# A minibinder meets an HxlR-type protein

Our target was an HxlR-type helix-turn-helix protein from Actinomycetes, with this sequence: MIRRTYDGQLCTIARALEVVGERWTLLIIRDALLGVTRFEGFRSTLGVPRNVLTDRLNLLVANGVLERVVYSARPVRHEYLLTAKGRGLAPVIVTLMEWGDEYFTDEAHGPPRRIVHEGCGGQAVSQLVCVRCGSPLGPLDMTVIPLPAPGAESDNSHSG

We began from a minibinder of 78 residues: MKEILEEFKTPEELYEYLMDVYNDNYSEFDADFLKAMDELLDEIEEVAKKDIDKEEYRESAERIYEKFEELYDKLEKR

The two are predicted to dock like this:
């Protein structure tokens, strides 16, 4: 088994964790997906210290996950809105919630919310599928194949 | 006095304003200034929890805003 693609410092998961890997950050994204847009909304929901929340929101804005916008000019007040890049993290939040619900829920601490399909009212769940055949995929149905670096293709022609 | 209530009608509005100033200038503030601002924000938050009348709010808002202006003036002199 070769691990060089995932052992490198430039692996894209590691780069994603530079943006979302700090404590509180995925919870901020969760609340933003639920429609929270204002600093005090995030702070009161999460109970996070003001300086920590400021650092997290600034990082998310700097990386294009949130956009900071003025919604009132007198006095000046801001909202933090998810971008298309930020909304792309919704499957991550759903999957993490499902994992957490499986292993950390009991009768005293059951999940506070469910995700429902607006069309039919059914519960939403995450599922990996094969883009070619549509089959649902479990973790043992997948393998990782390293891809050549983009510049390597210009040096060698090959097909397979 | 009339002006403060026209700009910040509720404790929540004053809090949001000062919190935005805090956020906009966080990297430029030294640790003592940040601690003083955080204490001021705590004071506003406590005012917001109380069921106080408009005059009590006005008095608190004027006191808090004056402290903020004093802190901000010290920052600009550095």
């Amino acid at each position: 088994m070769i691990r060089r693609t995932y052992d490198g410092q430039l692996c894209t998961i590691a780069r994603a964790l530079e943006v979302v890997g700090e404590r509180w950050t995925l919870l901020i994204i969760r609340d933003a997906l639920l429609g929270v847009t204002r600093f005090e909304g995030f702070r009161s929901t999460l109970g996070v210290p003001r300086n920590v929340l400021t650092d997290r929101l600034n990082l998310l804005v700097a990386n294009g996950v949130l956009e900071r916008v003025v919604y009132s000019a007198r006095p000046v007040r801001h909202e933090y809105l998810l971008t298309a890049k930020g909304r792309g993290l919704a499957p991550v939040i759903v999957t993490l919630m499902e994992w957490g619900d499986e292993y950390f829920t009991d009768e005293a601490h059951g999940p506070p919310r469910r995700i429902v399909h607006e069309g039919c009212g059914g519960q939403a769940v995450s599922q990996l599928v094969c883009v070619r055949c549509g089959s649902p995929l479990g973790p043992l149905d997948m393998t990782v194949i390293p891809l050549p670096a983009p510049g390597a293709e210009s040096d060698n022609s090959h097909s397979g | 006095m009339k002006e403060i209530l026209e700009e910040f009608k509720t404790p929540e509005e004053l809090y949001e304003y000062l919190m935005d100033v805090y956020n906009d200038n966080y990297s430029e503030f030294d640790a003592d200034f940040l601690k003083a601002m955080d204490e001021l924000l705590d004071e506003i938050e406590e005012v917001a929890k109380k069921d106080i009348d408009k005059e009590e709010y006005r008095e608190s808002a004027e006191r808090i805003y004056e402290k903020f202006e004093e802190l901000y003036d010290k920052l600009e002199k550095r």

The site on the target drew Phe39, Glu40, Arg43, Arg50, Asn51, Thr54, Asp55 and Asn58 from helices, Arg68, Arg77, His78 and Tyr80 from strands, and Arg74, Pro75 and Val76 from a loop.

However plausible they sound, all the structures and binding effects here were computed, and none was measured. Each mutant was made from the best binder so far, which I'll call the current lead, and compared with it. Our starting design had no reliably predicted position on the target.

## The binder's first helix

With Glu3 to Asp, Glu13 to Asp and Asn23 to Ile, the modelled complex seemed far more tightly bound. The binder now had a definite position. Ile23 nestled against the target's Phe39, Thr54 and Arg68, while Asp13 touched target Pro75 and formed a salt bridge with Arg77. Asp3 made no lasting contact. A hydrophobic side chain beside an aromatic ring made chemical sense, but the three mutations came together and shared the credit. This mutant became the current lead.

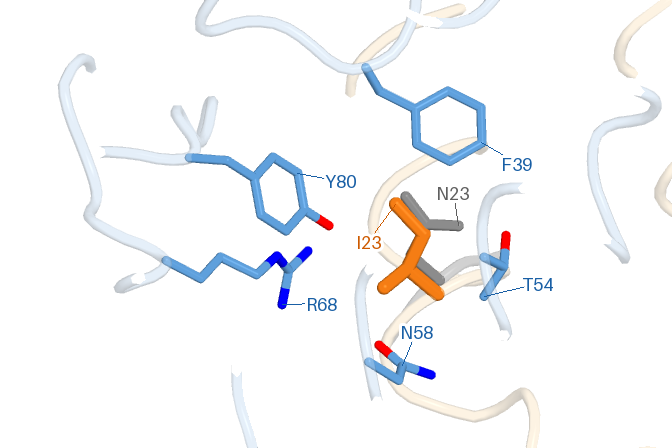
Asn23 to Ile, with the old side chain gray, the new one orange, and target Phe39, Thr54, Asn58, Arg68 and Tyr80 blue. Here and below, any dashes link polar atoms that lie close in one sampled model; the text follows the consensus of the predictions, so the two can differ.

Once Tyr15 to Ala, Glu16 to Tyr and Tyr22 to Phe were introduced, predicted binding became far weaker. Tyr15 had hydrogen-bonded to the target's Glu40 and Arg50, and alanine reached neither. Phe22 stayed against target Arg50 and Asn51 but lost the hydrogen bond to the Asn51 backbone. Tyr16 still touched target Arg77, while the binder's Met19 lost touch with Arg50. The missing hydrogen bonds were a likely cause, and we kept the current lead.

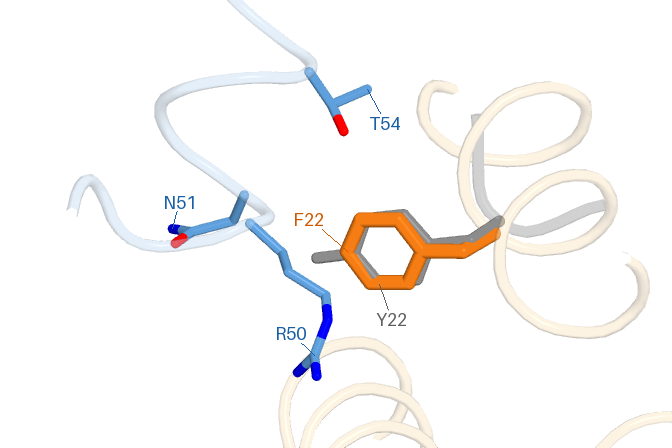
Tyr22 to Phe, beside target Arg50, Asn51 and Thr54.

The Glu6 to Leu mutant seemed, in the model, to bind about as strongly as the current lead. Glu6, in a binder loop, had only grazed target Arg74, and leucine found no regular partner. Apparently little was at stake there, and the mutation was not kept.

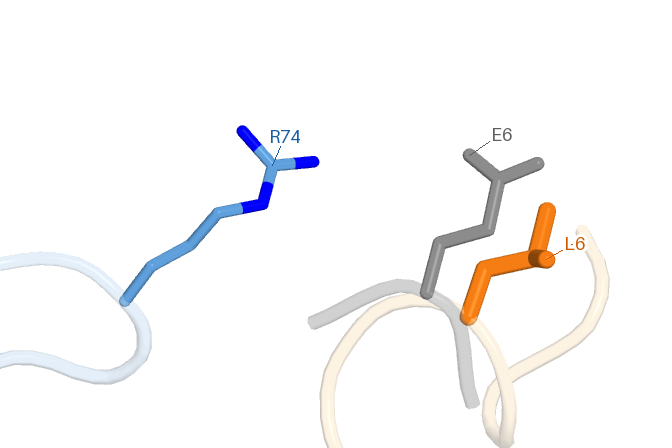
Glu6 to Leu, near target Arg74.

For the Asp13 to Met mutant, predicted binding persisted essentially unchanged. Methionine still rested on target Pro75 but gave up the salt bridge to Arg77. Either that bridge was worth little, or the larger nonpolar side chain made up for it. Asp13 stayed.

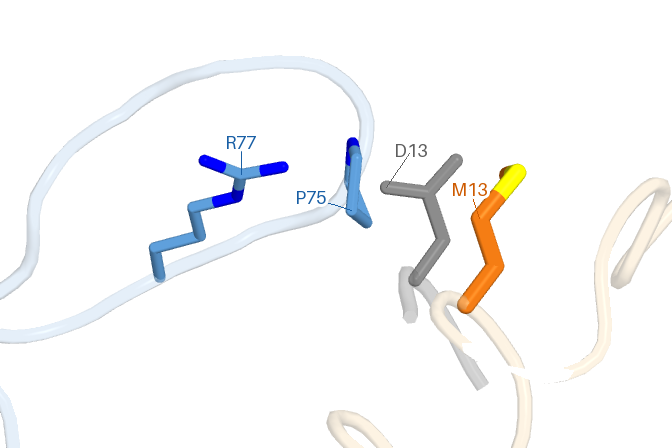
Asp13 to Met, with target Pro75 and Arg77.

As for Asp24 to Pro, the binder was predicted to hold the target far more loosely. Asp24 had formed a salt bridge with target Arg68, and the mutant could no longer be placed reliably. Proline removed the charge and, having no backbone amide hydrogen, probably disturbed the helix too. We dropped it.

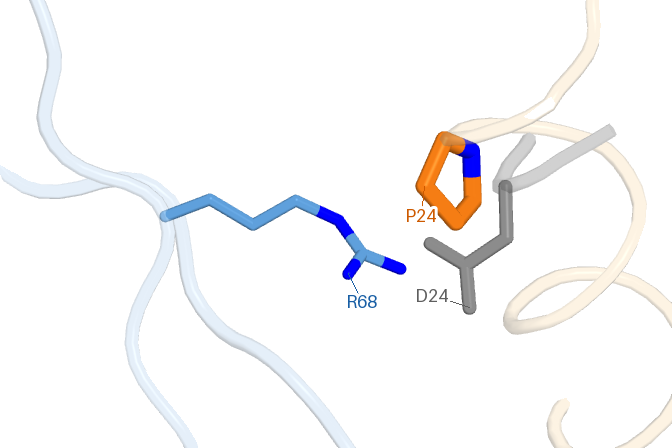
Asp24 to Pro, beside target Arg68.

The mutant combining Glu6 to Leu, Glu7 to Asp and Asp24 to Asn showed a loss in computed affinity and was set aside. Position 7 lost its salt bridge to target Arg74 and merely brushed Pro75, while Asn24 met target Arg68 with a hydrogen bond in place of a salt bridge. Leu6 again lacked a partner and had been neutral alone, so suspicion fell on the lost charge pairs.

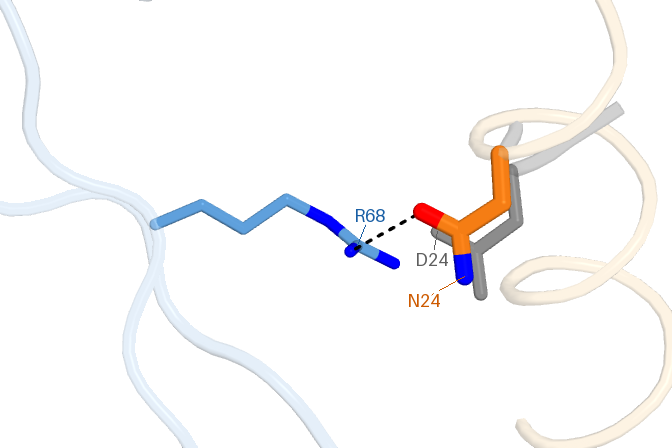
Asp24 to Asn, beside target Arg68.

## Across the target's helices and strands

With Glu6 to Asp, Tyr17 to Phe and Tyr22 to Ala, the predicted complex seemed far more loosely bound, and its arrangement became uncertain. Glu6 had hardly reached the target, and Tyr17 had made no consistent contact. Tyr22, however, had lain against target Arg50 and Asn51 and bonded to the latter's backbone. Its removal was the likeliest cause, though this mutant couldn't prove that. None of the three was kept.

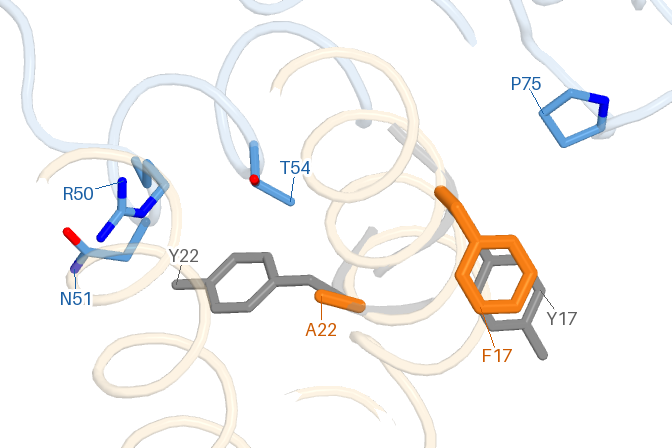
Tyr22 to Ala and Tyr17 to Phe, with target Arg50, Asn51, Thr54 and Pro75.

Once Phe8 to Leu, Ile23 to Asp and Asp42 to Ser went in, the design became a far weaker binder in the prediction. It also docked differently. Asp23 touched target Phe39, paired with Arg50 and made a backbone hydrogen bond to Thr54, while position 42, on the binder's second helix, lost its own bridge to Arg50. Position 8 had no stable contact either way. Putting a charge on a nonpolar patch and removing one elsewhere may both have hurt. The current lead stood.

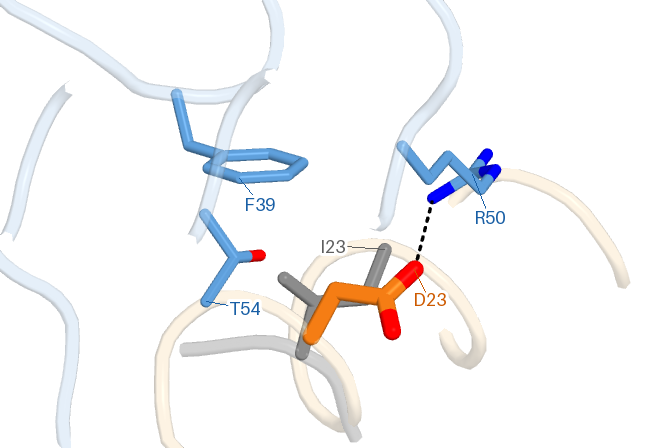
Ile23 to Asp, with the old binder laid onto the new pose, near target Phe39, Arg50 and Thr54.

It seemed from the model that the Glu16 to Pro mutant bound far less strongly than the current lead. Proline still touched target Arg77, but the binder's Asp13 lost its bridge to that arginine, and its Tyr26 lost a hydrogen bond to target Asn51 and contact with Asp55. Effects so far apart suggested a distorted first helix, and we discarded the mutant.

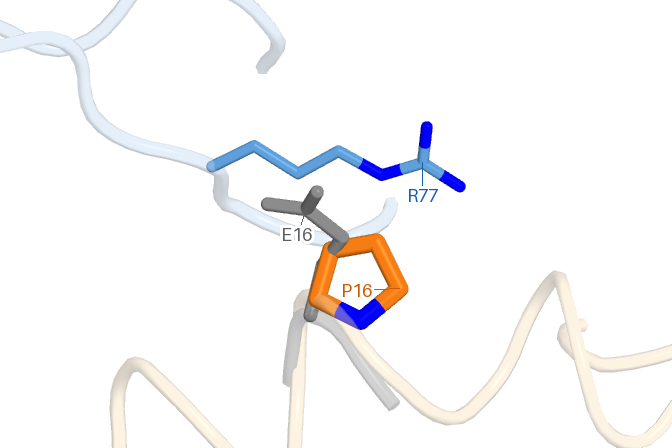
Glu16 to Pro, next to target Arg77.

For the mutant with Ile23 to Leu, Asp24 to Asn and Tyr26 to Arg, expected binding deteriorated sharply, leaving no dependable placement. Ile23 had fitted against target Phe39, Asp24 had paired with target Arg68, and Tyr26 had covered target Asn51, Thr54 and Asp55. A new positive charge may have suited this arginine-rich site poorly, but the three effects couldn't be separated. We kept none of them.

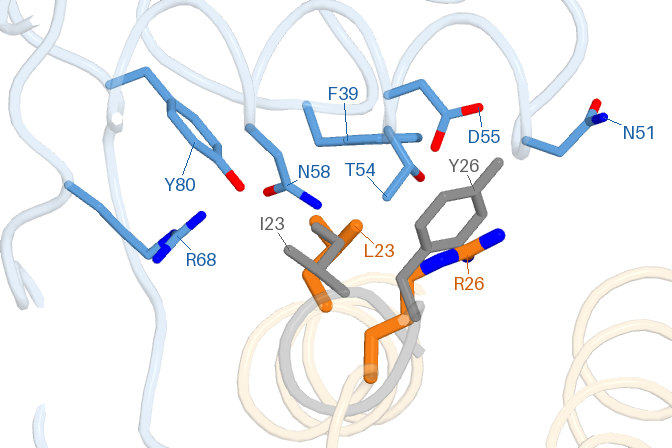
Tyr26 to Arg and Ile23 to Leu, among target residues including Phe39, Asn51, Thr54 and Asp55.

As for Tyr26 to Thr, the binder was predicted to grip more loosely. Tyrosine had spread over the target's Asn51, Thr54 and Asp55 and hydrogen-bonded to the Asn51 backbone. The small threonine reached only Thr54, and it was not retained. Either the ring or the hydrogen bond could have been what mattered.

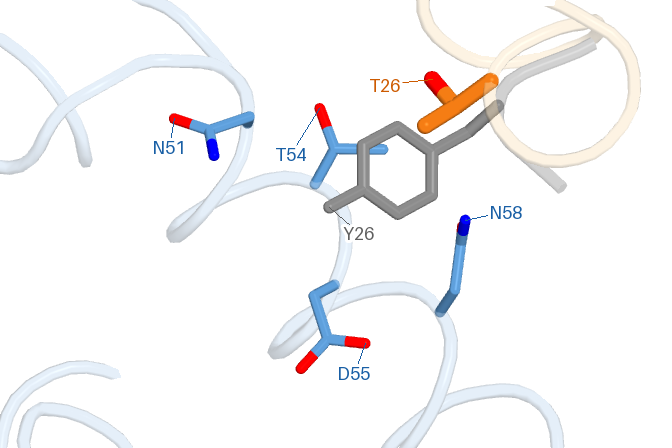
Tyr26 to Thr, facing target Asn51, Thr54, Asp55 and Asn58.

The Tyr26 to Phe mutant showed a gain in computed affinity. Phenylalanine covered the same target residues, Asn51, Thr54 and Asp55, without the hydrogen bond. Taken with the threonine result, this pointed to the ring as the useful part. Perhaps the hydroxyl's bond had never repaid the cost of shedding water. This mutant became the current lead.

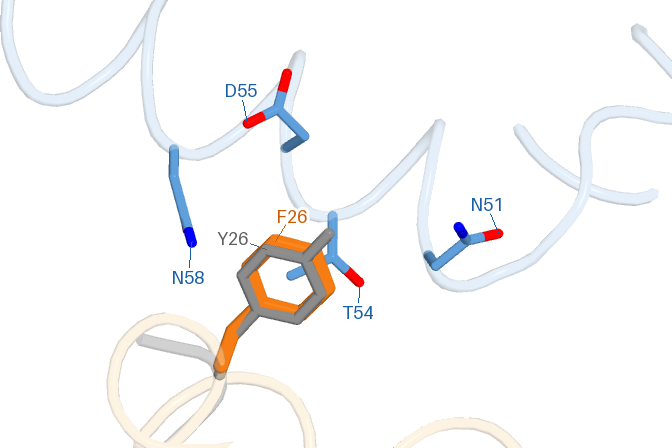
Tyr26 to Phe, facing target Asn51, Thr54, Asp55 and Asn58.

## Around the target's Arg50

With Tyr15 to Pro, the modelled complex seemed more loosely bound. The tyrosine's hydrogen bonds to target Glu40 and Arg50 disappeared, and proline may also have strained the helix. The binder's Phe8 gained contact with target Pro75, and its Glu16 gained a bridge to Arg77, but these apparently fell short of compensating. Tyr15 stayed.

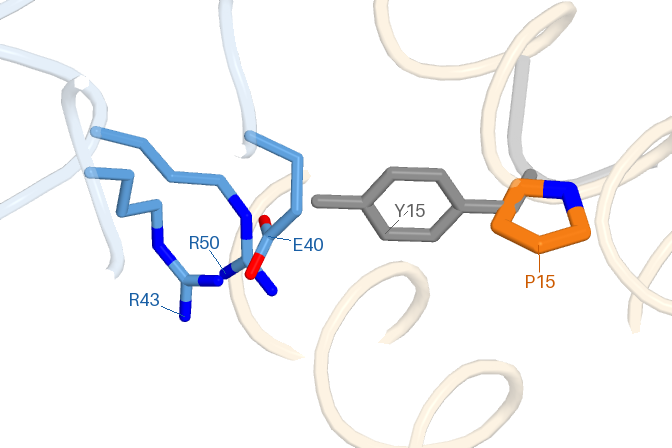
Tyr15 to Pro, near target Glu40, Arg43 and Arg50.

Once Asp38 to Glu was introduced in the second helix, predicted binding became weaker. Aspartate had held target Arg50 through a salt bridge and a backbone hydrogen bond, whereas glutamate only skimmed Arg50 and Asn51. The charge was the same, so the extra methylene probably spoiled the geometry. We kept the aspartate.

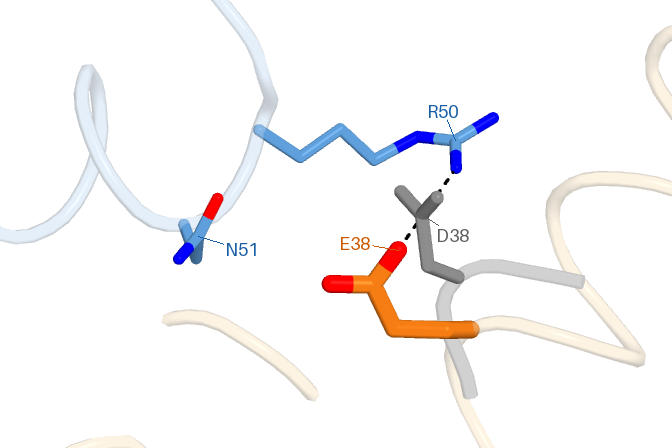
Asp38 to Glu, beside target Arg50 and Asn51.

The mutant carrying Glu16 to Lys, Asp38 to Gln and Asp42 to Phe seemed, by prediction, to bind far less strongly than the current lead, and it found no clear position. Both aspartates had formed salt bridges with target Arg50, and lysine put a positive charge where the binder had faced target Arg77. Together they probably undid the match between an acidic binder and a basic site, and all were dropped.

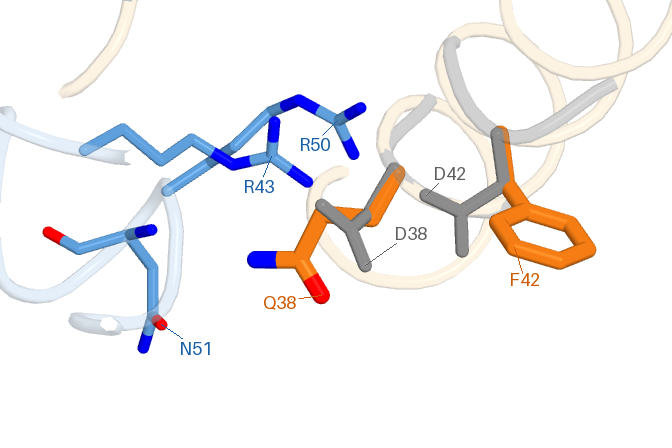
Asp38 to Gln and Asp42 to Phe, with the mutant laid onto the earlier design's pose, near target Arg43, Arg50 and Asn51.

For the Met19 to Ile mutant, expected binding stayed about the same. Methionine, in the first helix, had touched target Phe39 and Arg50, and isoleucine kept only Phe39. This suggested that nonpolar contact with the ring was the position's main job. The current lead was unchanged.

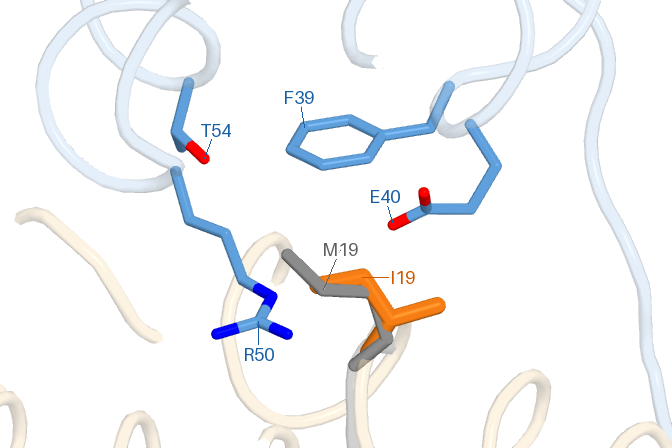
Met19 to Ile, with target Phe39, Glu40, Arg50 and Thr54.

As for Tyr22 to Leu, the modelled binder held on far more loosely. Leucine still leaned on target Arg50 but lost both the packing and the backbone hydrogen bond at Asn51. A new backbone hydrogen bond from the binder's Leu34 to Asn51 did not rescue it. Here position 22 was changed alone, and the result agreed with the phenylalanine and alanine mutants in suggesting a need for both ring and hydroxyl. Tyr22 remained.

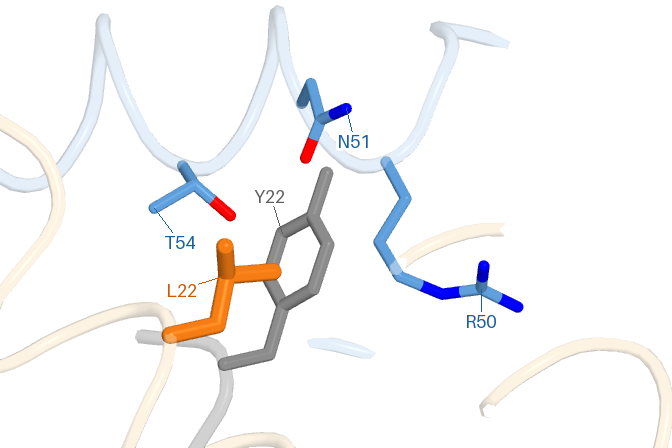
Tyr22 to Leu, beside target Arg50, Asn51 and Thr54.

## Toward the target's loop and Arg77

The Asp20 to Asn mutant showed a gain in predicted affinity. Aspartate, in the first helix, had made a salt bridge to target Arg68 and a hydrogen bond to His78. Asparagine gave up the bridge, kept His78 and added a bond to the backbone of target Val76, plausibly because its amide can donate hydrogen bonds. Meanwhile the binder's Glu16 gained a bridge to target Arg77, and its Asp13 slipped off Pro75. This became the current lead.

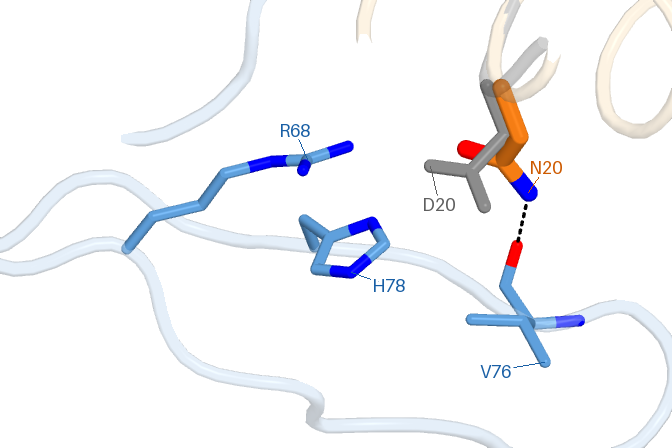
Asp20 to Asn, with target Arg68, Val76 and His78.

With Glu16 to Asp, Met19 to Leu and Lys35 to Gln, the modelled complex seemed more tightly bound. Asp16 kept the bridge to target Arg77 but left Pro75, which the binder's Asp13 touched again. Leu19 kept target Phe39 but left Arg50, against which the binder's Tyr15 now settled. Position 35 made no persistent contact before or after. Shorter side chains may have let their neighbours fit better, though the contacts singled out no cause. All three were carried forward.

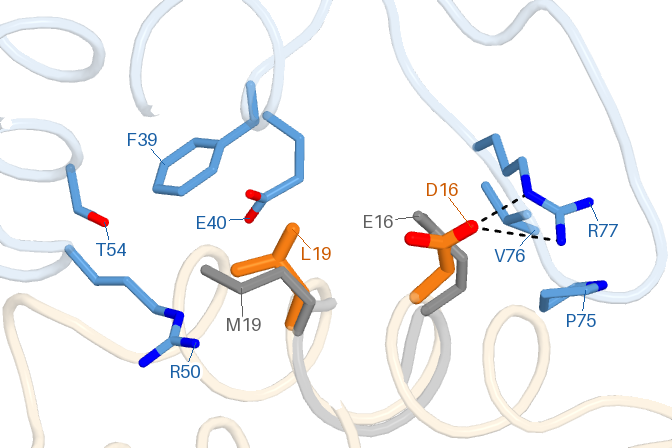
Met19 to Leu and Glu16 to Asp, with target residues including Phe39, Arg50, Pro75 and Arg77.

## The whole interface

That mutant was the best overall, with a confidently modelled interface and far better predicted binding than the start. Its sequence was: MKDILEEFKTPEDLYDYLLNVYIDNFSEFDADFLQAMDELLDEIEEVAKKDIDKEEYRESAERIYEKFEELYDKLEKR

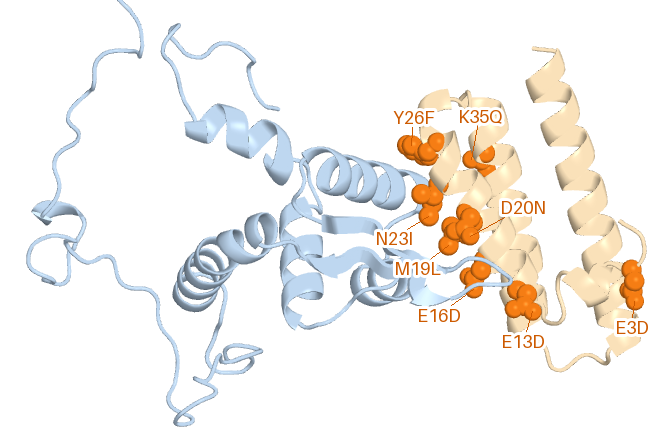
The final complex, with the target pale blue, the binder pale orange and side chains that differ from the start as orange spheres.

So what did this target want? The predictions favored a first helix with a nonpolar centre: Leu19 and Ile23 against target Phe39, and Phe26 across target Asn51, Thr54 and Asp55. Methionine and isoleucine also served at position 19. They favored tyrosines at binder positions 15 and 22, the former bonding to target Glu40 and Arg50, the latter to the Asn51 backbone.

Around that centre, they favored acids facing the target's arginines: Asp16 at Arg77, Asp24 at Arg68, and Asp38 and Asp42 at Arg50. The binder's Leu41 and Glu45 also met Arg50 but were never varied. An acid was not always preferred, since binder position 13 tolerated methionine and position 20 did better with a neutral amide that reached the target's backbone.

Finally, the predictions argued against putting proline in the binder's first helix, replacing its contacting rings with nonaromatic side chains, or lengthening Asp38. Less directly, through combined mutations, they also argued against a charge at position 23 and against stripping away the acids around the target's Arg50.